# Side-chain swaps in a minibinder against a FAS1-like dehydratase domain

The starting design was a 92-residue minibinder that sat with its strands against a FAS1-like dehydratase domain-containing protein from Chloroflexota. Nothing was tested at the bench, and all structures and effects on binding are computed predictions.

Target sequence: MAAEELKEFIGRTVETSVFEVEKEPIRRFADAVGDMNPLYWDEEYARKSRHGSIIAPPGFISSLWFTGRSVKWGPRERTTESLGPPELMAALARAGYRRIIDTGIDYEFFQPVKAGDAISSTTVVRDIMERGKDTKVAFLITETTHTNQDGRVVAKARSTTIHQ

Starting design: MKIEIKESEVFDDILLIELEVEDDDGNITETTLIVDLKKADQQFFQVWLFDEDGEPVRHKLSIFVTPDPDNDRVRVVAFDDDGDIHIFELPI

In silico complex, binder last:
């Protein structure tokens, strides 16, 4: 049964990645979103600040997968060969859900990401809830935890998507 | 990667954005973003890509929607996994 297959994902880690944070990607992000804060741009200003170095804007963490290798996309190390977002999405398709409505990502930020950090990101399925009688929908809830090289959580993200 | 906004519509305090994304292999993904216009802060989305049969492909987008209160618009910035940046301005 499709519902039984979906339940197997609840509590599972579906993605793990590690990205190194570099200054140029930070500046490209800040420029694209229009944020001219000198903590992202001015090395001397950032050095004198309480951070001691260039930091990333809070939203930068949501763009990590294109910064993992010297300013280009590289493969992320998958922790499970046949499991992850592609397998989860295939299970949703097999259950009859073909359309995705994205309600956004709720972020909780704990500390800045600095240039030079190595950020580990782990995504877990928190819940898959099916609703409706005549028109069934599935709510997919995932949580991603971002952790720096010192083992400190820098951000958490909760994503909710609606599958029809 | 090619990104097209097929339709945007304001409904109450919600902006609905219908996206069409074509990857370099010609796979097309359609998705809808729900943006809460009552929030003043930047809003975040990640879009997974699929082929026409609904099978997942190994591409995704990171999308940032930022209010532009001076101009009654929102700025949509998408980062693709080739490192390209796509910028759109949508009315509200």
């Amino acid at each position: 049964m499709a519902a039984e297959e979906l339940k197997e994902f609840i509590g599972r880690t579906v993605e793990t990645s590690v990205f190194e944070v570099e200054k140029e990607p930070i500046r490209r992000f800040a420029d694209a979103v229009g944020d001219m804060n000198p903590l992202y741009w001015d090395e001397e200003y950032a050095r004198k600040s309480r951070h001691g170095s260039i930091i990333a804007p809070p939203g930068f963490i949501s763009s990590l997968w294109f910064t993992g290798r010297s300013v280009k996309w590289g493969p992320r190390e998958r922790t499970t060969e046949s499991l992850g977002p592609p397998e989860l999405m295939a299970a949703l398709a097999r259950a009859g859900y073909r359309r995705i409505i994205d309600t956004g990502i709720d972020y909780e930020f704990f500390q800045p990401v600095k240039a030079g950090d190595a950020i580990s990101s782990t995504t877990v399925v928190r819940d898959i809830m099916e609703r409706g009688k005549d028109t069934k929908v599935a709510f997919l809830i995932t949580e991603t935890t971002h952790t720096n090289q010192d083992g400190r959580v820098v951000a958490k993200a909760r994503s909710t998507t609606i599958h029809q | 990667m090619k990104i097209e906004i097929k339709e945007s519509e304001v409904f109450d305090d919600i902006l609905l954005i219908e996206l069409e994304v074509e990857d370099d292999d010609g796979n097309i993904t359609e998705t809808t973003l729900i943006v809460d216009l009552k929030k003043a802060d930047q809003q975040f989305f990640q879009v997974w890509l699929f082929d026409e049969d609904g099978e997942p492909v190994r591409h995704k987008l990171s999308i940032f929607v930022t209010p532009d209160p001076d101009n009654d618009r929102v700025r949509v910035v998408a980062f693709d996994d080739d490192g390209d940046i796509h910028i759109f301005e949508l009315p509200i």

The binder's third and fourth strands paired, backbone to backbone, with the target strand running from R99 to Y107. Its later strands covered two helical patches of the target, one around F29 and A32 and the other from G59 to F66, while binder W48 and P56 lay against target P85 and P86. Each mutant was made from, and compared with, the best design up to that point, called the parent sequence.

## I to L at position 34, R to I at 58, F to E at 79 and D to K at 82

Together these swaps gave a large predicted loss, and the starting design was kept. Binder I34 had rested on target I101 and T103, and binder F79 on target F29 and A32, but the mutant could not be placed reliably. A carboxylate facing that nonpolar helical patch is a plausible cause, although no swap was isolated.

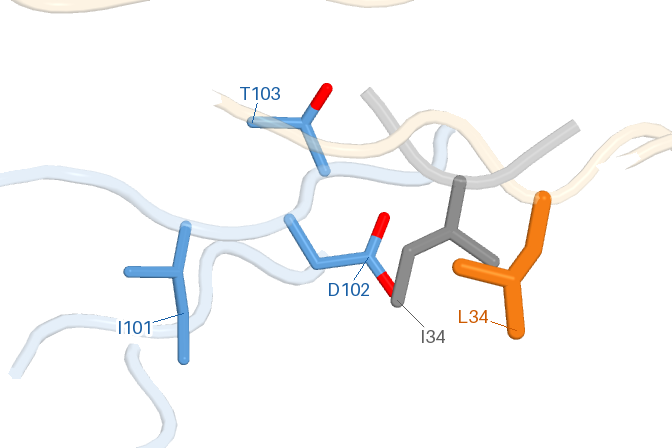
The I to L swap at position 34, with the old side chain in gray, the new one in orange and target I101, D102 and T103 in blue. Each close-up shows one of several predicted models, with close polar atoms joined by dashes; only those that persist from model to model count as bonds in the text.

## T to R at position 31

Arginine here was predicted to be helpful, and the mutant became the parent sequence. Binder T31 had hydrogen-bonded to the backbone of target I100, whereas R31 packed against that residue. The long aliphatic stem of arginine may suit this hydrophobic neighbor better than a short polar side chain does.

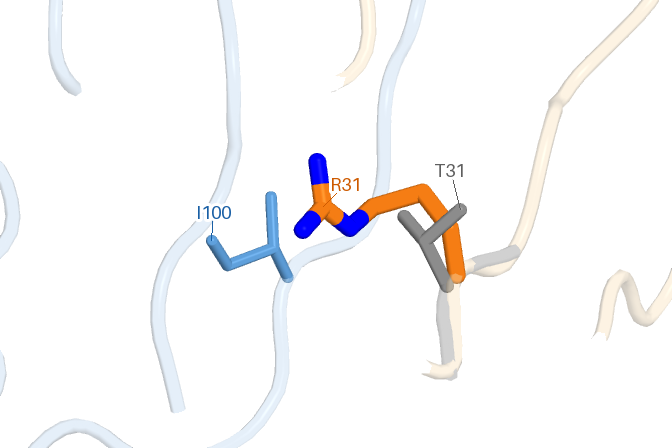
The T to R swap at position 31, beside target I100.

## T to K at position 32

Lysine at the next position was predicted to be very harmful and was discarded. Binder T32 had hydrogen-bonded to target R99, packed against I101 and paired with the backbone of I100 and D102. With lysine, no dependable binding arrangement emerged. Threonine favors strand geometry, and replacing it probably weakened the pairing while bringing a positive charge near target R99.

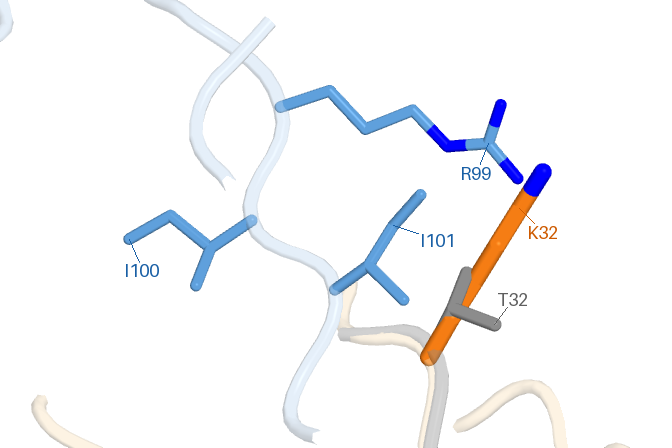
The T to K swap at position 32, laid onto the earlier pose with target R99, I100 and I101.

## F to M at position 44

Methionine was predicted to be harmless but offered no advantage, so the parent sequence stood. Like phenylalanine, it touched target G59, S62, I105 and Y107 and kept the backbone pairing with I105. The aromatic ring therefore appeared dispensable.

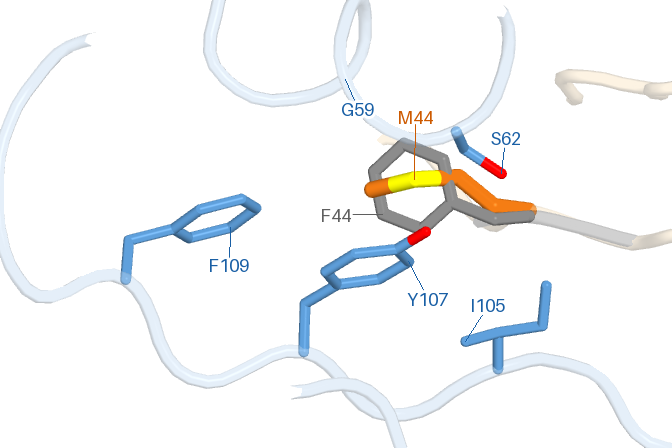
The F to M swap at position 44, among target G59, S62, I105 and Y107.

## I to A at position 34 and D to P at 81

This pair produced a predicted gain and was carried forward. Binder A34 gave up contact with target I101 but retained the backbone bond to D102 and the packing against T103. Binder P81 only grazed target W65, much as the aspartate had grazed F66. The binder shifted, bringing its F45 onto target T103, its F79 onto W65 and its I85 onto F66, while losing some packing around target P86, M89 and I100. The new seating may explain the gain, which cannot be assigned to either swap alone.

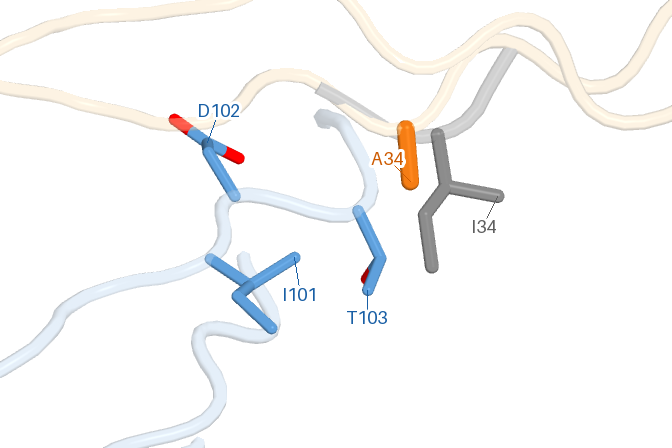
The I to A swap at position 34, against target I101, D102 and T103.

## Q to K at position 43 and S to M at 62

The double mutant showed a predicted loss and was set aside. Binder K43 reached target G104 and formed a salt bridge with D106, while binder K39 lost its own bridge to that residue. Binder S62 had hydrogen-bonded to target W65 and the backbone of target S62. Methionine, which has no hydroxyl, merely packed against target S62 and F66, and the binder moved.

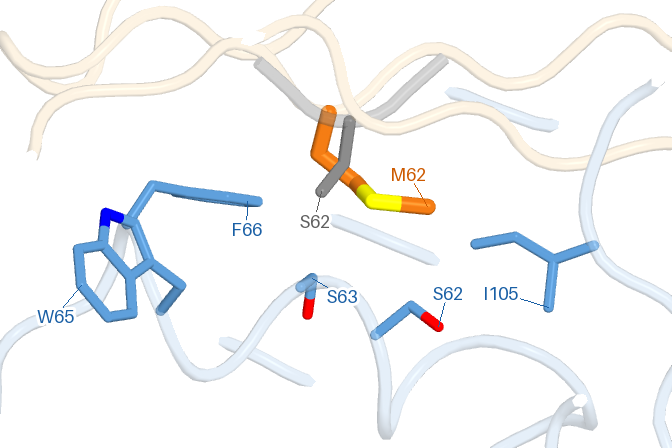
The S to M swap at binder position 62, near target S62, S63, W65 and F66.

## S to M at position 62

Alone, this swap was predicted to be very harmful and was again dropped. Binder M62 touched only target S62, the serine's hydrogen bonds vanished, and in the shifted pose binder Q46 lost its bond to the backbone of target S62. The site appeared to need a small hydrogen-bonding side chain. The milder loss in the preceding mutant suggested that binder K43 had partly compensated.

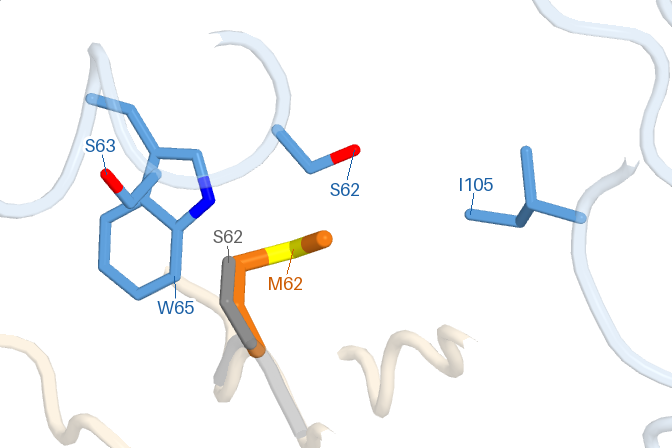
The lone S to M swap at binder position 62, with target S62, S63 and W65.

## R to W at position 31 and L to W at 33

The two tryptophans brought a large predicted loss, and neither was kept. Binder R31 had lain against target I100 and binder L33 had brushed target D102, but the mutant had no trustworthy placement. Bulky rings on both sides of binder T32 may have obstructed the strand pairing.

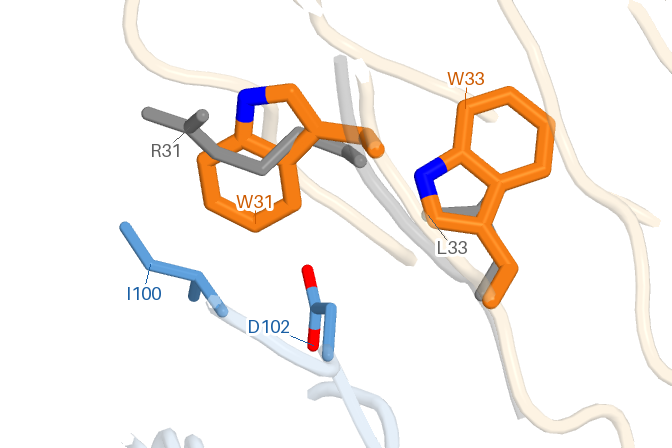
The R to W swap at position 31 and L to W at 33, beside target I100 and D102.

## Q to P at position 46, S to D at 62, F to W at 79 and G to F at 83

This combination was predicted to be strongly harmful, leaving the parent sequence unchanged. Binder positions 46 and 62 both lost their hydrogen bonds to the backbone of target S62, consistent with proline and charged aspartate lacking side-chain donors. The pose moved, and binder K60 lost its salt bridge to target E15. Binder W79 spread across both helical patches and F83 met target F66, but the added aromatic packing apparently could not compensate.

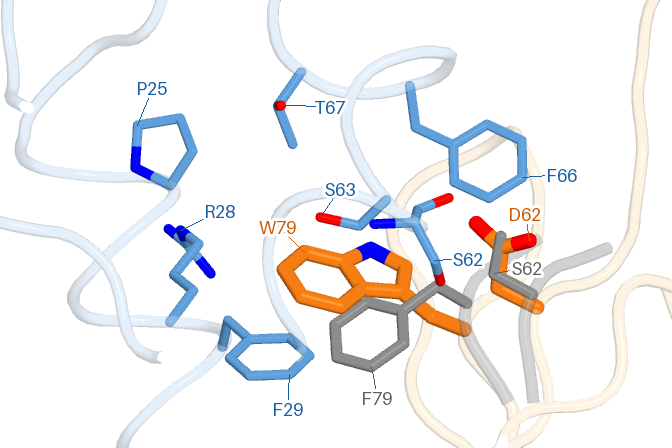
The F to W swap at position 79 and S to D at 62, with target R28, F29, S62, S63, F66 and T67.

## P to A at position 56

Alanine in this loop was predicted to be harmless, with no gain, and was not adopted. It kept the proline's contact with target P86 and added M89, while a few contacts elsewhere lapsed. Either small nonpolar residue seemed adequate.

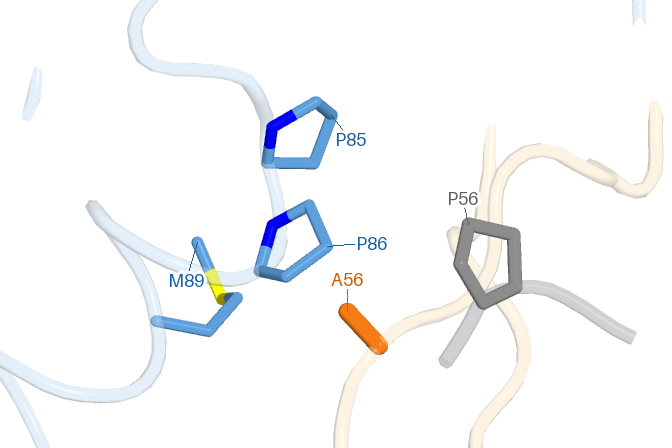
The P to A swap at position 56, with the old binder laid onto the new pose near target P85, P86 and M89.

## L to R at position 61 and R to Q at 75

A large predicted loss followed these swaps, and both were discarded. Binder R75 had hydrogen-bonded to the backbone of target A32, which the shorter glutamine scarcely reached, and binder V77 also left A32. Binder L61 had only skimmed target W65, and arginine there found no stable partner. A loosened hold on the helix is one explanation, though position 61 may also have contributed.

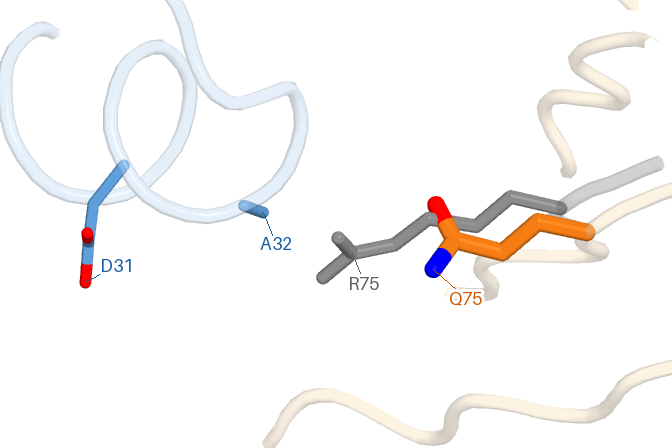
The R to Q swap at position 75, next to target D31 and A32.

## R to Y at position 58, H to M at 59, F to S at 64 and P to L at 81

The set was predicted to be neutral overall and was not carried forward. Binder Y58 hydrogen-bonded to target R78 and E87, binder L81 packed against target W65 and W73, and binder M59 made no lasting contact. Meanwhile, serine at 64 surrendered the phenylalanine's packing against target F29, G59, S62 and S63. Gains in the loops may have offset that loss.

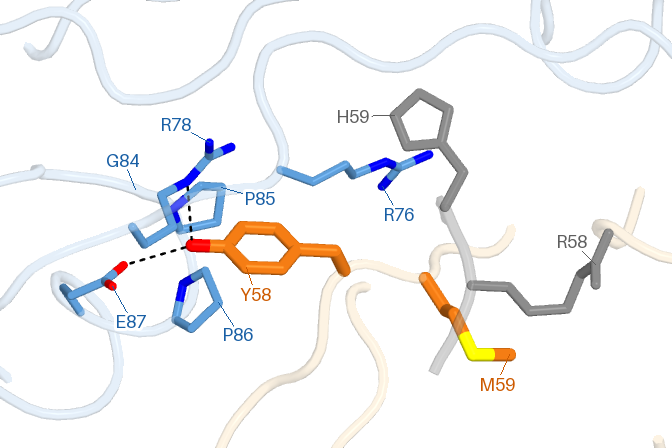
The R to Y swap at position 58 and H to M at 59, with the old binder laid onto the new pose near target R78, P86 and E87.

## K to E at position 2, E to D at 18, Q to K at 43 and F to A at 44

These swaps were predicted to be helpful, and all entered the parent sequence. Unlike the glutamine it replaced, binder K43 engaged the target, packing against G104, hydrogen-bonding to the backbone of I105 and taking over the D106 salt bridge from binder K39. Binder A44 no longer reached target G59 or S62 but preserved its backbone pairing and its contacts with I105 and Y107. Binder D18 maintained the salt bridge to target R99, and position 2 stayed out of the interface. K43 is a likely contributor, given its earlier effect alongside binder M62, but it was not isolated here.

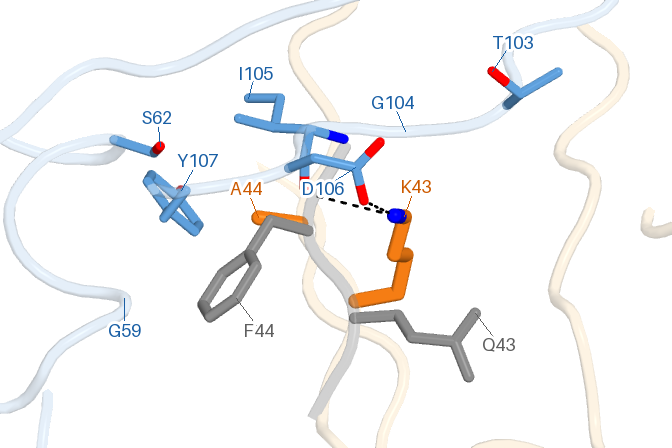
The F to A swap at position 44 and Q to K at 43, along target G104, I105, D106 and Y107.

## T to V at position 66

Valine gave neither a predicted gain nor a loss, so threonine stayed. Binder V66 added a nonpolar contact with target V33, where threonine had made no steady one. Elsewhere, contacts were traded, with binder S62 leaving target S63 and W65 for F66, and the changes may have balanced out.

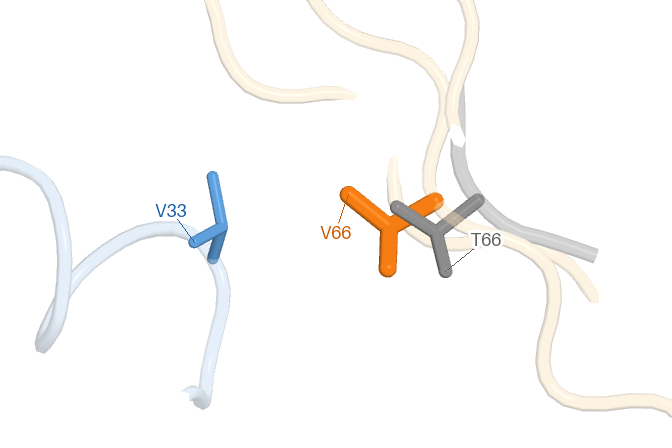
The T to V swap at binder position 66, beside target V33.

## Q to H at position 46 and K to L at 60

This mutant was predicted to be harmful and was not retained. Binder H46 touched target S62 without the glutamine's hydrogen bond to its backbone. Binder L60 lost the lysine's salt bridge to target E15 and its packing against W65, and the pose shifted. Either missing polar link could account for the result.

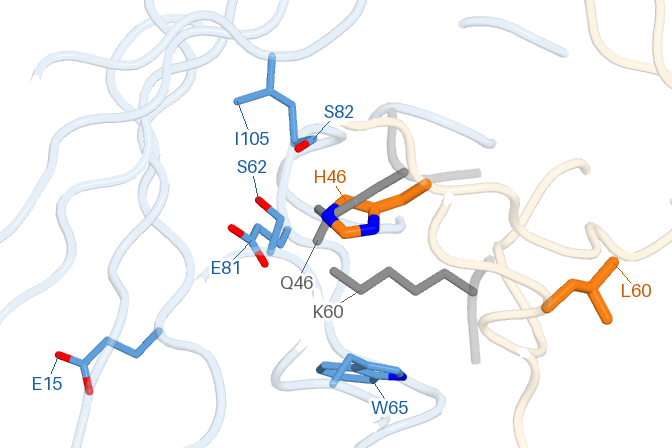
The Q to H swap at position 46 and K to L at 60, with target E15, S62, W65 and I105.

## E to I at position 55, L to K at 61, F to M at 64 and F to Y at 79

The predicted loss from these swaps was large, and the parent sequence remained. No reliable complex was obtained, so contacts could not identify the cause. Binder F64 and F79 had both packed against target F29, where a flexible methionine or an added hydroxyl might fit poorly. Binder E55 and L61 had made little or no contact, although changing them could have affected the fold.

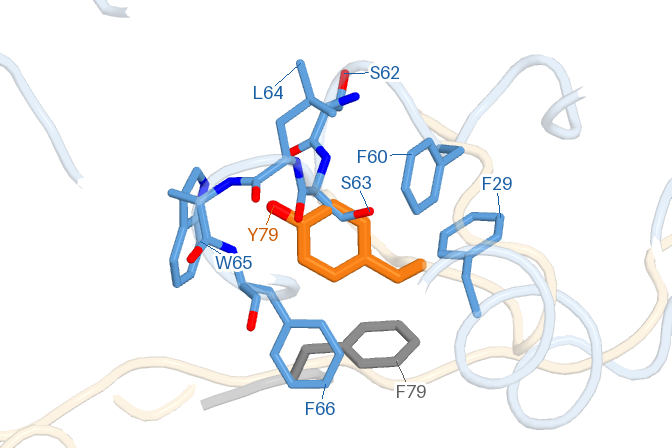
The F to Y swap at position 79, laid onto the earlier pose with target F29, S63, W65 and F66.

## R to Q at position 58

Glutamine was predicted to be harmless but no better, and it was not taken up. Both residues made only glancing contact with target R76, so removing the positive charge from this binder loop seemed to matter little.

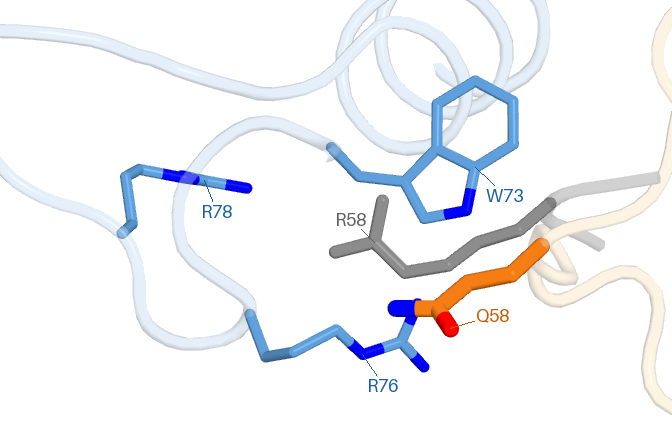
The R to Q swap at position 58, near target W73, R76 and R78.

## The final design

The best design combined K to E at position 2, E to D at 18, T to R at 31, I to A at 34, Q to K at 43, F to A at 44 and D to P at 81. It represented a large predicted gain over the start, and its interface was modelled with confidence.

Final design: MEIEIKESEVFDDILLIDLEVEDDDGNITERTLAVDLKKADQKAFQVWLFDEDGEPVRHKLSIFVTPDPDNDRVRVVAFDPDGDIHIFELPI

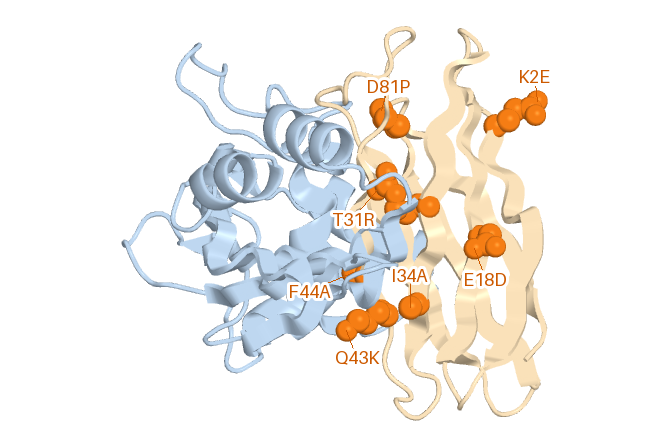
The final complex, with the target in pale blue, the binder in pale orange and side chains that differ from the start as orange spheres.

## What this target wants from a binder

The predictions favored backbone pairing between binder positions 32, 34 and 44 and target I100, D102 and I105, with threonine at 32 and alanine sufficient at 34 and 44. Around that pairing, the preferred design placed arginine at 31 against target I100, an acidic residue at 18 opposite target R99 and lysine at 43 opposite target D106.

Across the helices, the predictions favored keeping the binder's polar anchors: Q46 and S62 bonded to the backbone of target S62, R75 bonded to that of target A32, and K60 lying on target W65 while bridging to E15. Binder F64 and F79 supplied the nonpolar cover for target F29, although F64 could be spared in a mutant that gained loop contacts. Binder positions 56, 58 and 66 tolerated the modest single swaps tried.

The clearest swaps to avoid were lysine at binder position 32 and methionine at 62. Paired tryptophans at 31 and 33, positive charge at 61 and every replacement of binder F79 also accompanied large predicted losses, but these arose only in combinations, so their individual costs remained uncertain.